# Fitting a nanobody to a Cohnella DUF3906 protein

A protein surface that mixes charged side chains, greasy patches and exposed backbone poses a chemical problem: a binder must cover the greasy parts while compensating the polar groups it strips of water. Our target, a DUF3906 family protein from Cohnella, presents such a surface where a strand runs beside a helix.

Target sequence: MFLYKLEVALEDKTVFMIVMGDSDEEVMNEAESHLSKYFVVPPKVREIVLVEKKRANKGAAYVLDRD

Starting nanobody (VHH): DVQLVESGGGLVQAGGSLRLSCAASGFTFIGYRDYWGRQAPGKGREWVSGIGYNGDGPAYASSVKGRFTISRDNAKNTLYLQMNNLKPEDTALYYCVKTTRPDDDGSPLTRYRFYWGQGTQVTVSS

Folding the sequences together gives this model.
Amino acid sequence: MFLYKLEVALEDKTVFMIVMGDSDEEVMNEAESHLSKYFVVPPKVREIVLVEKKRANKGAAYVLDRD
Amino acid sequence: DVQLVESGGGLVQAGGSLRLSCAASGFTFIGYRDYWGRQAPGKGREWVSGIGYNGDGPAYASSVKGRFTISRDNAKNTLYLQMNNLKPEDTALYYCVKTTRPDDDGSPLTRYRFYWGQGTQVTVSS
């Protein structure tokens, strides 16, 4: 079980997605589904990058610096 | 530059058939997880059918299963959708999406790029 940080490039902006999964392929395949549940109008995706992953142990975290 | 060009749309009577094509040009890559979607007037986008790089799948939305057949020709870098027994509710702009394979040319990052076609109109009259 891993905690993934994905960078998702949309037409007009970039978002980060934090997702748990057992494999790279699993989380990459599910990424569009997560976006569809979040946005009222599902955006067109240009690119998804797996930026980081780490074991999903208690206390695992990513810091997202919005600047 | 990569371009995806859909073709094969048009006006057809209910019960008819059309075959859609999605050709890639500009550079050669074989799509990893390619699919067809559609958007009816005033509606959101709906996933219709997908197929994997090695012909894995194919998979279909329940509304088209048994009537539509997806296929690919990797030598021509072309994705197809055979649509049979068409119904008025199939009326939509049909578009293809091709994705790149993960890059392992020394990059530490897994990357999926998405290329979207402009779509081809399918109109089914009753």
């Amino acid at each position: 079980m891993f905690l993934y940080k994905l960078e998702v490039a949309l037409e007009d902006k970039t978002v980060f997605m934090i997702v748990m999964g057992d494999s790279d392929e699993e989380v990459m395949n599910e990424a569009e589904s997560h976006l569809s549940k979040y946005f009222v109008v599902p955006p067109k995706v240009r690119e998804i990058v797996l930026v980081e992953k780490k074991r999903a142990n208690k206390g695992a975290a990513y810091v997202l610096d919005r600047d | 530059d990569v371009q995806l060009v859909e073709s094969g749309g048009g006006l057809v009577q209910a019960g008819g058939s059309l075959r859609l094509s999605c050709a890639a040009s500009g550079f050669t890559f074989i799509g990893y997880r390619d699919y067809w979607g559609r958007q009816a007037p005033g509606k959101g986008r709906e996933w219709v059918s997908g197929i994997g790089y090695n012909g894995d799948g194919p998979a279909y939305a329940s509304s088209v299963k048994g009537r539509f057949t997806i296929s690919r020709d990797n030598a021509k870098n072309t994705l197809y959708l055979q649509m049979n027994n068409l119904k008025p509710e199939d009326t939509a702009l049909y578009y293809c999406v091709k994705t790149t394979r993960p890059d392992d040319d020394g990059s530490p990052l897994t990357r999926y790029r998405f290329y979207w076609g402009q779509g081809t109109q399918v109109t089914v009259s009753s």

Every structure and binding outcome here is computed, and none comes from an experiment. Numbering is sequential along each chain, not an antibody scheme. Residues belong to the binder unless marked as the target's. Each design modifies the running best, initially the starting nanobody, and is compared with it.

1. Problem: In CDR1, Tyr32 grazes target Glu25 and Tyr35 hydrogen-bonds to target Glu32. What does Y32F+Y35H do? Solution: The pair is predicted to be neutral and is not kept. Phe32 rests against target Glu25 and Met28, while His35 preserves the hydrogen bond, which may explain why little changes.

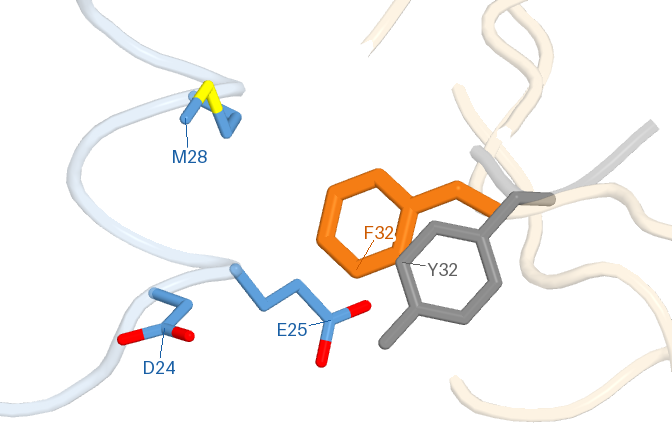
Y32F near target Asp24, Glu25 and Met28, with the old binder laid onto the new pose (old side chain gray, new orange, target blue). Only one of the repeated predictions is pictured each time, with dashes for its possible hydrogen bonds; the text goes by what most predictions agree on, which may be fewer bonds.

2. Problem: In CDR3, Leu109 covers target Val49 and Val51, while Arg111 touches target Val49 and forms a salt bridge with Glu47. How does L109I+R111L fare? Solution: Computed binding goes down. No reliable pose emerges, so the lost charge pair is only a plausible cause.

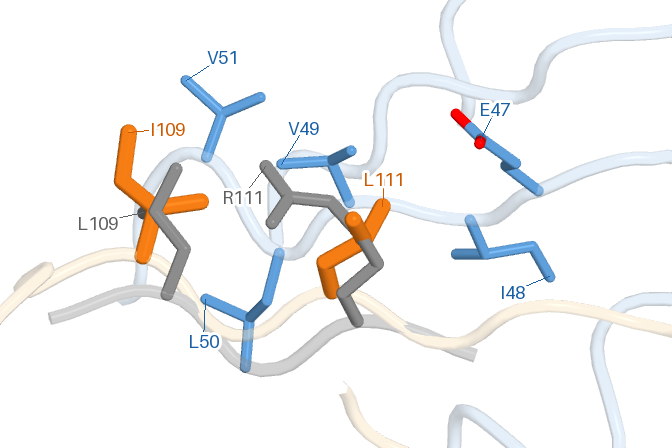
R111L and L109I beside target Glu47 through Val51.

3. Problem: Arg33 hydrogen-bonds to target Asn29, Leu109 meets the two target valines, and Phe114 lies against target Val45, Arg46 and Ile48. What about R33N+L109E+F114Y? Solution: This design scores below the running best and cannot be placed with confidence. A carboxylate facing valines could be costly, but no substitution is tested alone.

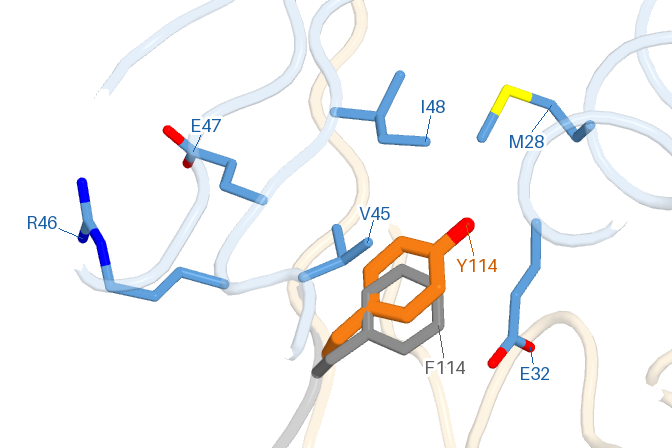
F114Y with target Met28, Glu32 and Val45 through Ile48.

4. Problem: Thr110 and Phe114 pair their backbones with target Leu50 and Arg46, respectively, and pack along that strand. What follows from T110V+F114G? Solution: Computed binding falls sharply, leaving no dependable pose. Glycine removes the ring and loosens the backbone, which could disrupt strand pairing, though Val110 may contribute.

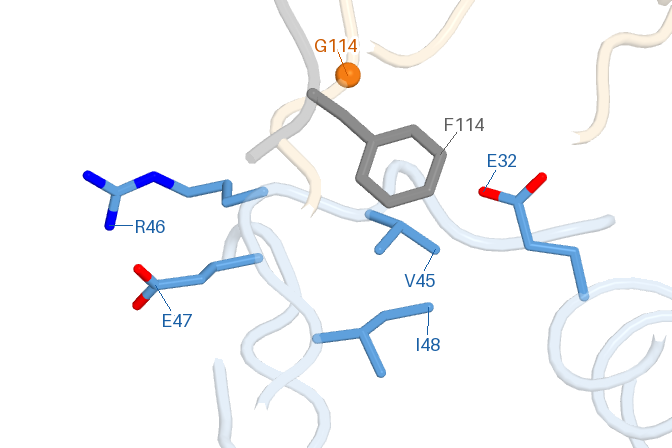
F114G with target Glu32 and Val45 through Ile48.

5. Problem: Pro102 in CDR3 has no steady target contact, and Leu109 sits on target Val49 and Val51. How does P102S+L109Y compare? Solution: It is predicted to strengthen binding and becomes the running best. Tyr109 covers the same valines, while Ser102 makes no lasting contact. The broad ring may suit this patch better, although serine could influence loop shape.

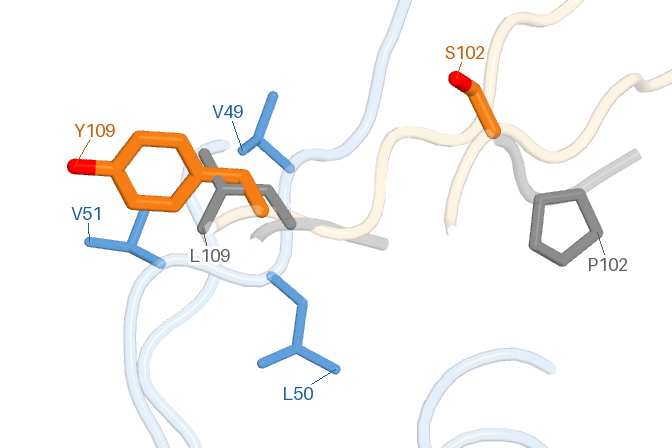
L109Y and P102S, with target Val49, Leu50 and Val51.

6. Problem: Tyr112 touches target Met28 and pairs with the Ile48 backbone, Arg113 forms a salt bridge with target Glu47, and Phe114 lies between the target's strand and Glu32. What does Y112M+R113K+F114N do? Solution: The design scores far below the running best, with no trustworthy pose. Lysine keeps the charge, so losing two aromatic rings seems the likelier cause.

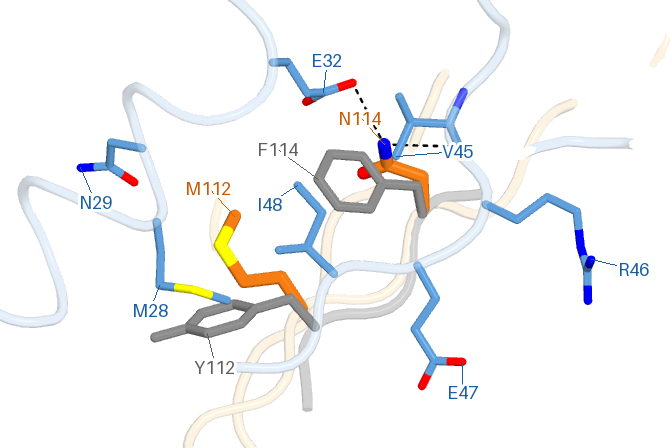
F114N and Y112M with target Met28, Asn29, Glu32 and Val45 through Ile48.

7. Problem: Tyr32 brushes target Glu25, and Phe114 contacts target Glu32 as well as the strand. What happens with Y32I+F114M? Solution: The pair is predicted to weaken binding. Ile32 packs against target Glu25 and Met28. Met114 holds the strand but loses target Glu32, suggesting that a flexible chain fills this space less well than a ring.

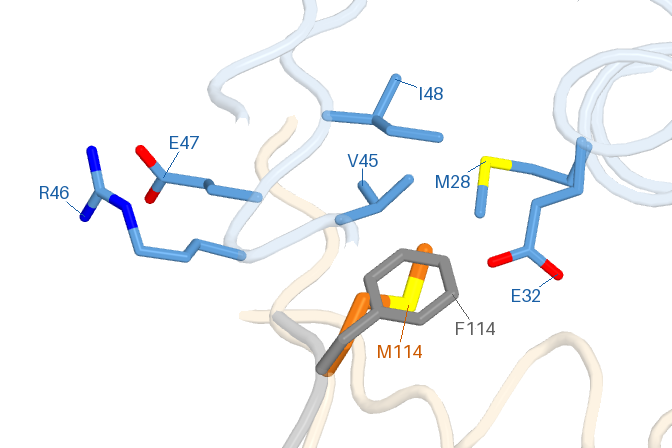
F114M with target Met28, Glu32 and Val45 through Ile48.

8. Problem: Tyr32 lightly touches target Glu25, Ser102 has no regular partner, and Tyr109 covers the target valines. How does Y32L+S102L+Y109L fare? Solution: Computed binding goes down. Leu32 meets target Glu25, Leu102 grazes target Glu47, and Leu109 keeps both valines. Arg111 and Arg113 stop packing against target Glu47, which may add to the cost of removing the ring at 109.

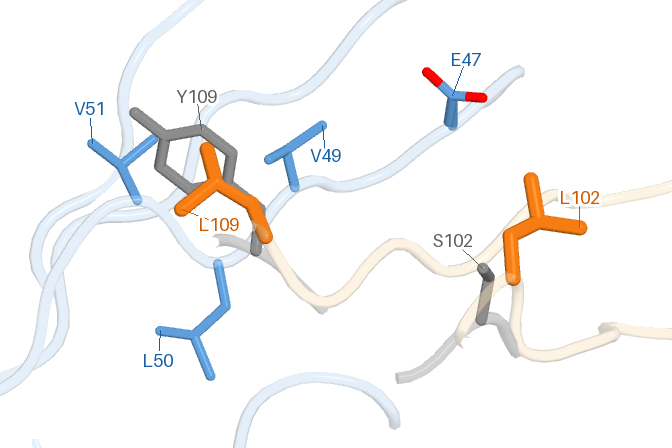
Y109L and S102L with target Glu47 and Val49 through Val51.

9. Problem: Arg33 hydrogen-bonds to target Asn29, and Tyr109 lies over target Val49 and Val51. What comes of R33W+Y109W? Solution: The combination is predicted to be deleterious. Both tryptophans keep those contacts, Trp33 adds packing against target Glu25 and Asn29, and the framework gains contacts with the target helix. These gains do not explain the decline.

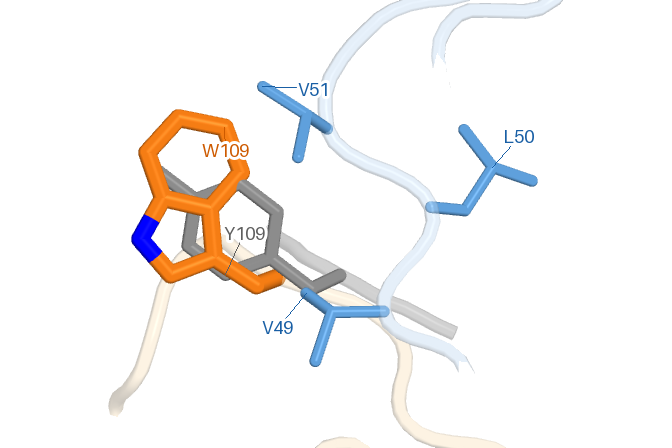
Y109W beside target Val49, Leu50 and Val51.

10. Problem: Tyr32 skims target Glu25, while Arg113 pairs its charge with target Glu47. What is the effect of Y32Q+R113H? Solution: It scores below the running best. Gln32 has no stable contact, and framework Trp116 gains one with target Glu32. His113 trades the salt bridge for a hydrogen bond, and a mostly neutral histidine is probably a poorer partner for glutamate.

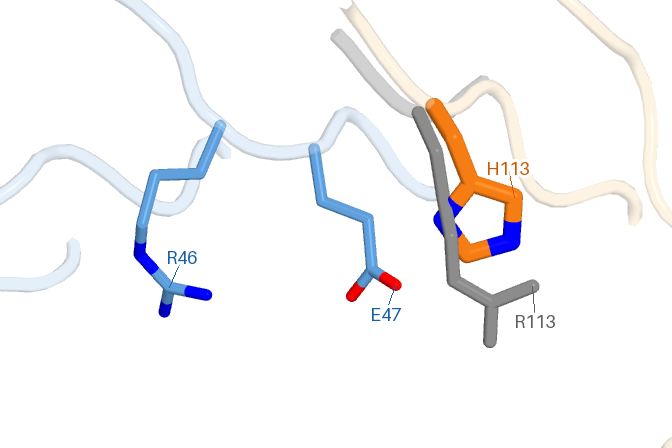
R113H beside target Arg46 and Glu47.

11. Problem: Tyr109 spans target Val49 and Val51, and Arg111 reaches target Glu47 and Val49. Where does Y109W+R111V lead? Solution: Binding is predicted to weaken. Trp109 misses target Val51, and Val111 keeps its packing but cannot form a salt bridge. Either loss could matter, despite a new bridge from framework Arg45 to target Glu32.

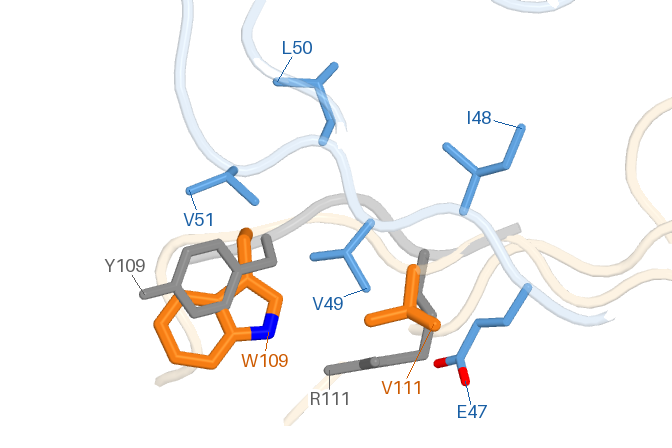
R111V and Y109W along target Glu47 through Val51.

12. Problem: Asp103, Asp105 and Pro108 sit in CDR3 without steady target contacts. What does D103Y+D105S+P108G change? Solution: Computed binding stays about level, and the running best stands. The new residues also stay clear of the target, which may explain the tolerance. Framework Tyr95 and Trp116 gain contacts with target Glu32, to no evident benefit.

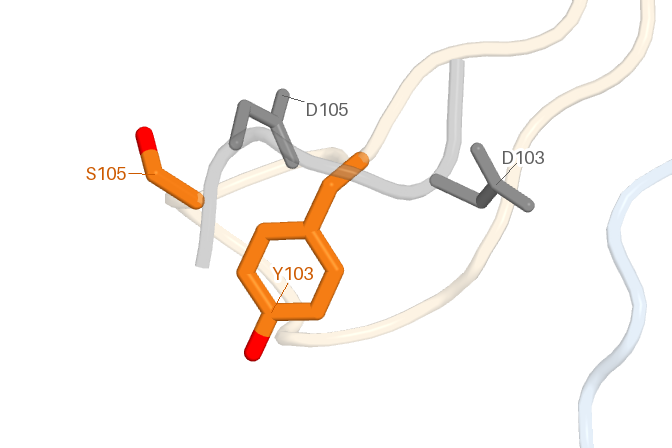
D103Y and D105S, with no target residue close enough to draw.

13. Problem: Tyr109 covers the target valines, Tyr112 touches target Met28, and Phe114 reaches from the strand to target Glu32. How does Y109F+Y112F+F114L compare? Solution: It is predicted to be deleterious. Both new phenylalanines retain their contacts, and Phe112 adds target Leu50. Leu114 keeps its backbone bond but no longer packs against target Glu32 or Arg46, again suggesting that a ring fits better.

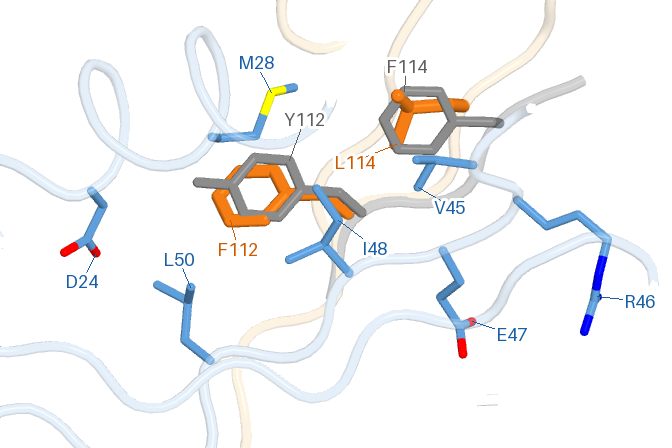
F114L and Y112F with target Met28, Val45 through Ile48, and Leu50.

14. Problem: Tyr35 hydrogen-bonds to and leans on target Glu32, while Tyr109 meets target Val49 and Val51. What about Y35F+Y109L? Solution: Computed binding drops. Phe35, lacking the hydroxyl, loses steady contact, whereas Leu109 still touches both valines. The missing hydrogen bond and the smaller side chain at 109 may both count.

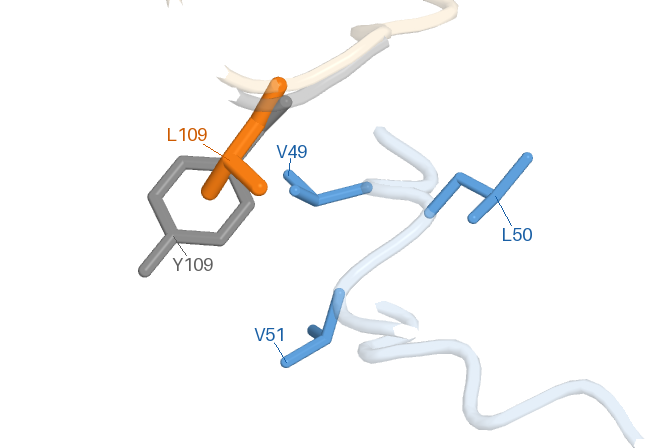
Y109L beside target Val49, Leu50 and Val51.

15. Problem: Tyr32 just reaches target Glu25, Arg33 hydrogen-bonds to target Asn29, and Arg101 in CDR3 has no consistent contact. What does Y32G+R33D+R101I do? Solution: It is predicted to weaken binding greatly, and the pose is uncertain. Asp33 might repel target Glu25, and glycine might loosen CDR1.

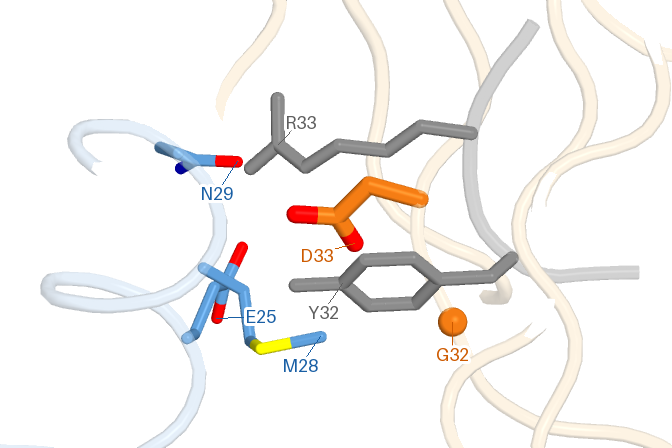
R33D and Y32G near target Glu25, Met28 and Asn29.

16. Problem: Asp105 has no steady partner on the target, while Phe114 packs against target Glu32, Val45, Arg46 and Ile48. How does D105S+F114Y fare? Solution: Computed binding goes up, making this the running best. Tyr114 keeps all those contacts and the backbone bond, and Ser105 makes none. A hydroxyl near target Glu32 is a plausible advantage, though not an isolated one. In design 3, the accompanying substitutions may have masked it.

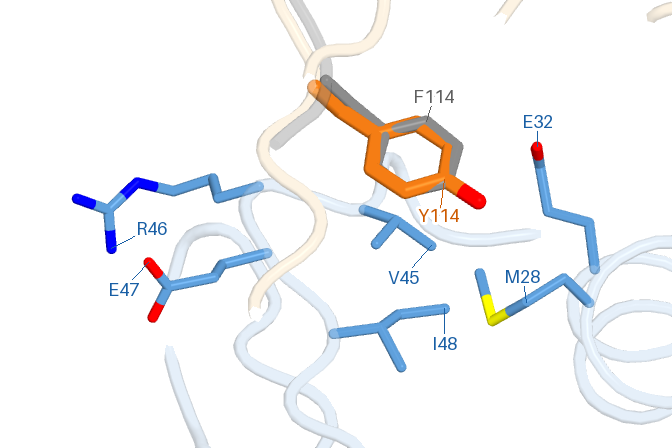
F114Y with target Met28, Glu32 and Val45 through Ile48.

17. Problem: Tyr32 now brushes target Glu25 and Met28, and Arg33 forms a salt bridge to target Glu25 alongside its bond to Asn29. What follows from Y32V+R33W? Solution: The design scores below the running best. Neither new residue holds a steady contact, so CDR1 probably loses part of its grip on the helix.

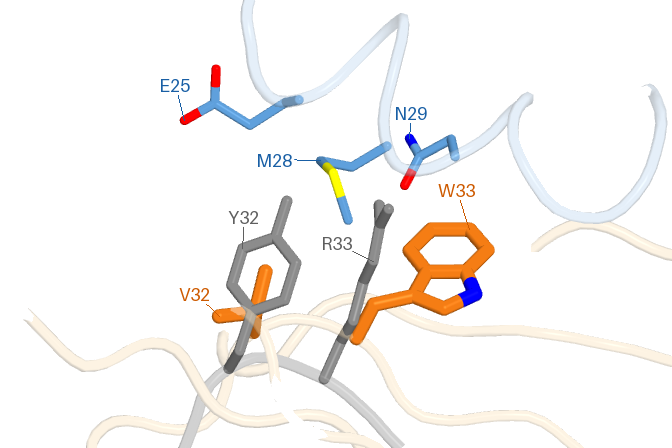
R33W and Y32V near target Glu25, Met28 and Asn29.

18. Problem: Tyr35 hydrogen-bonds to target Glu32, and Arg111 forms a salt bridge with target Glu47. What happens with Y35F+R111K? Solution: Computed binding goes down steeply. Phe35 touches target Glu32 without the hydrogen bond, and Lys111 keeps only target Val49. Framework Arg45 also loses a bond to the target backbone and approaches the like-charged target Lys44. Two conservative substitutions thus remove several polar links, which likely accounts for the drop.

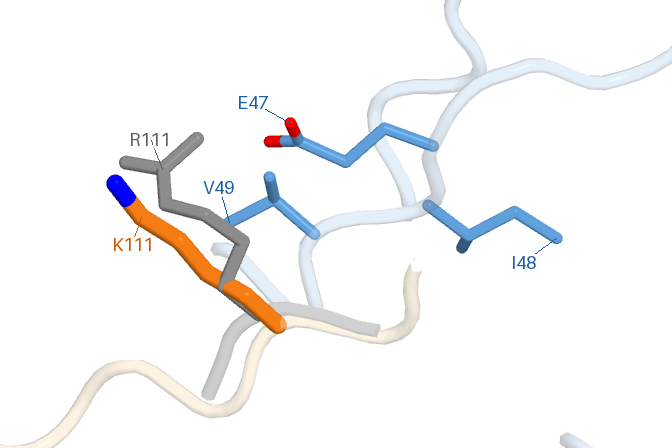
R111K beside target Glu47, Ile48 and Val49.

19. Problem: Pro58 in CDR2, and Thr99 and Pro108 in CDR3, all lack steady target contacts. What does P58I+T99V+P108G do? Solution: The trio is predicted to be beneficial and becomes the running best. None of the new residues engages the target, and Arg113 loses packing against target Glu47 while keeping its salt bridge. The contacts do not explain the gain, though altered loop shape is possible.

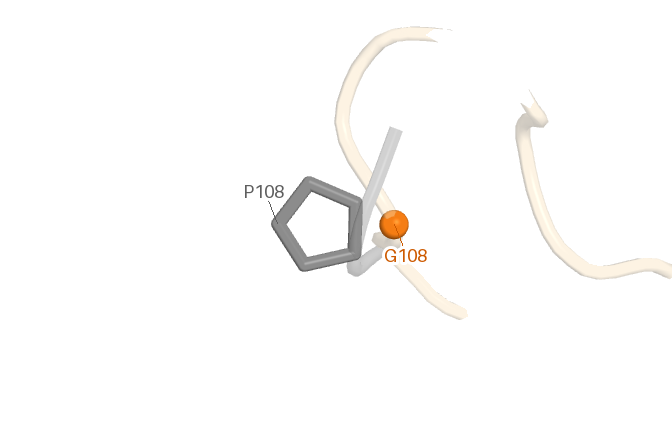
P108G, with no target residue close enough to draw.

Design 19 is the overall best, carrying P58I+T99V+P102S+D105S+P108G+L109Y+F114Y. It scores far above the starting nanobody, and its interface is predicted with moderate confidence.

Final sequence: DVQLVESGGGLVQAGGSLRLSCAASGFTFIGYRDYWGRQAPGKGREWVSGIGYNGDGIAYASSVKGRFTISRDNAKNTLYLQMNNLKPEDTALYYCVKVTRSDDSGSGYTRYRYYWGQGTQVTVSS

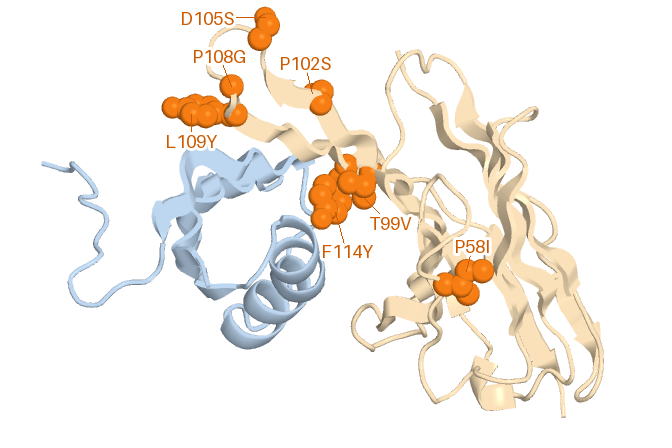
The final complex, with the target pale blue, the binder pale orange and side chains that differ from the start as orange spheres.

What does this target want from a binder? The predictions favor a CDR3 that pairs with its strand, with binder positions 110, 112 and 114 bonding to the backbones of target Leu50, Ile48 and Arg46. Along that stretch they favor tyrosine at 109 over the target valines, arginines at 111 and 113 for target Glu47, and an aromatic ring at 112 against target Met28. At 114 they favor tyrosine, which in the final model both packs against the strand and hydrogen-bonds to target Glu32.

On the helix, the favored partners are polar: Arg33 for target Asn29, and a hydrogen-bond donor at 35, tyrosine or perhaps histidine, for target Glu32. Framework Arg45 and Trp116 add bonds to the target backbone.

The predictions argue against nonaromatic residues at 114, phenylalanine at 35, replacing the arginines at 33, 111 or 113, and acids at 33 or 109. Positions without target contacts offer more freedom and are worth exploring. Because every design changes several residues, these preferences remain inferences from combinations.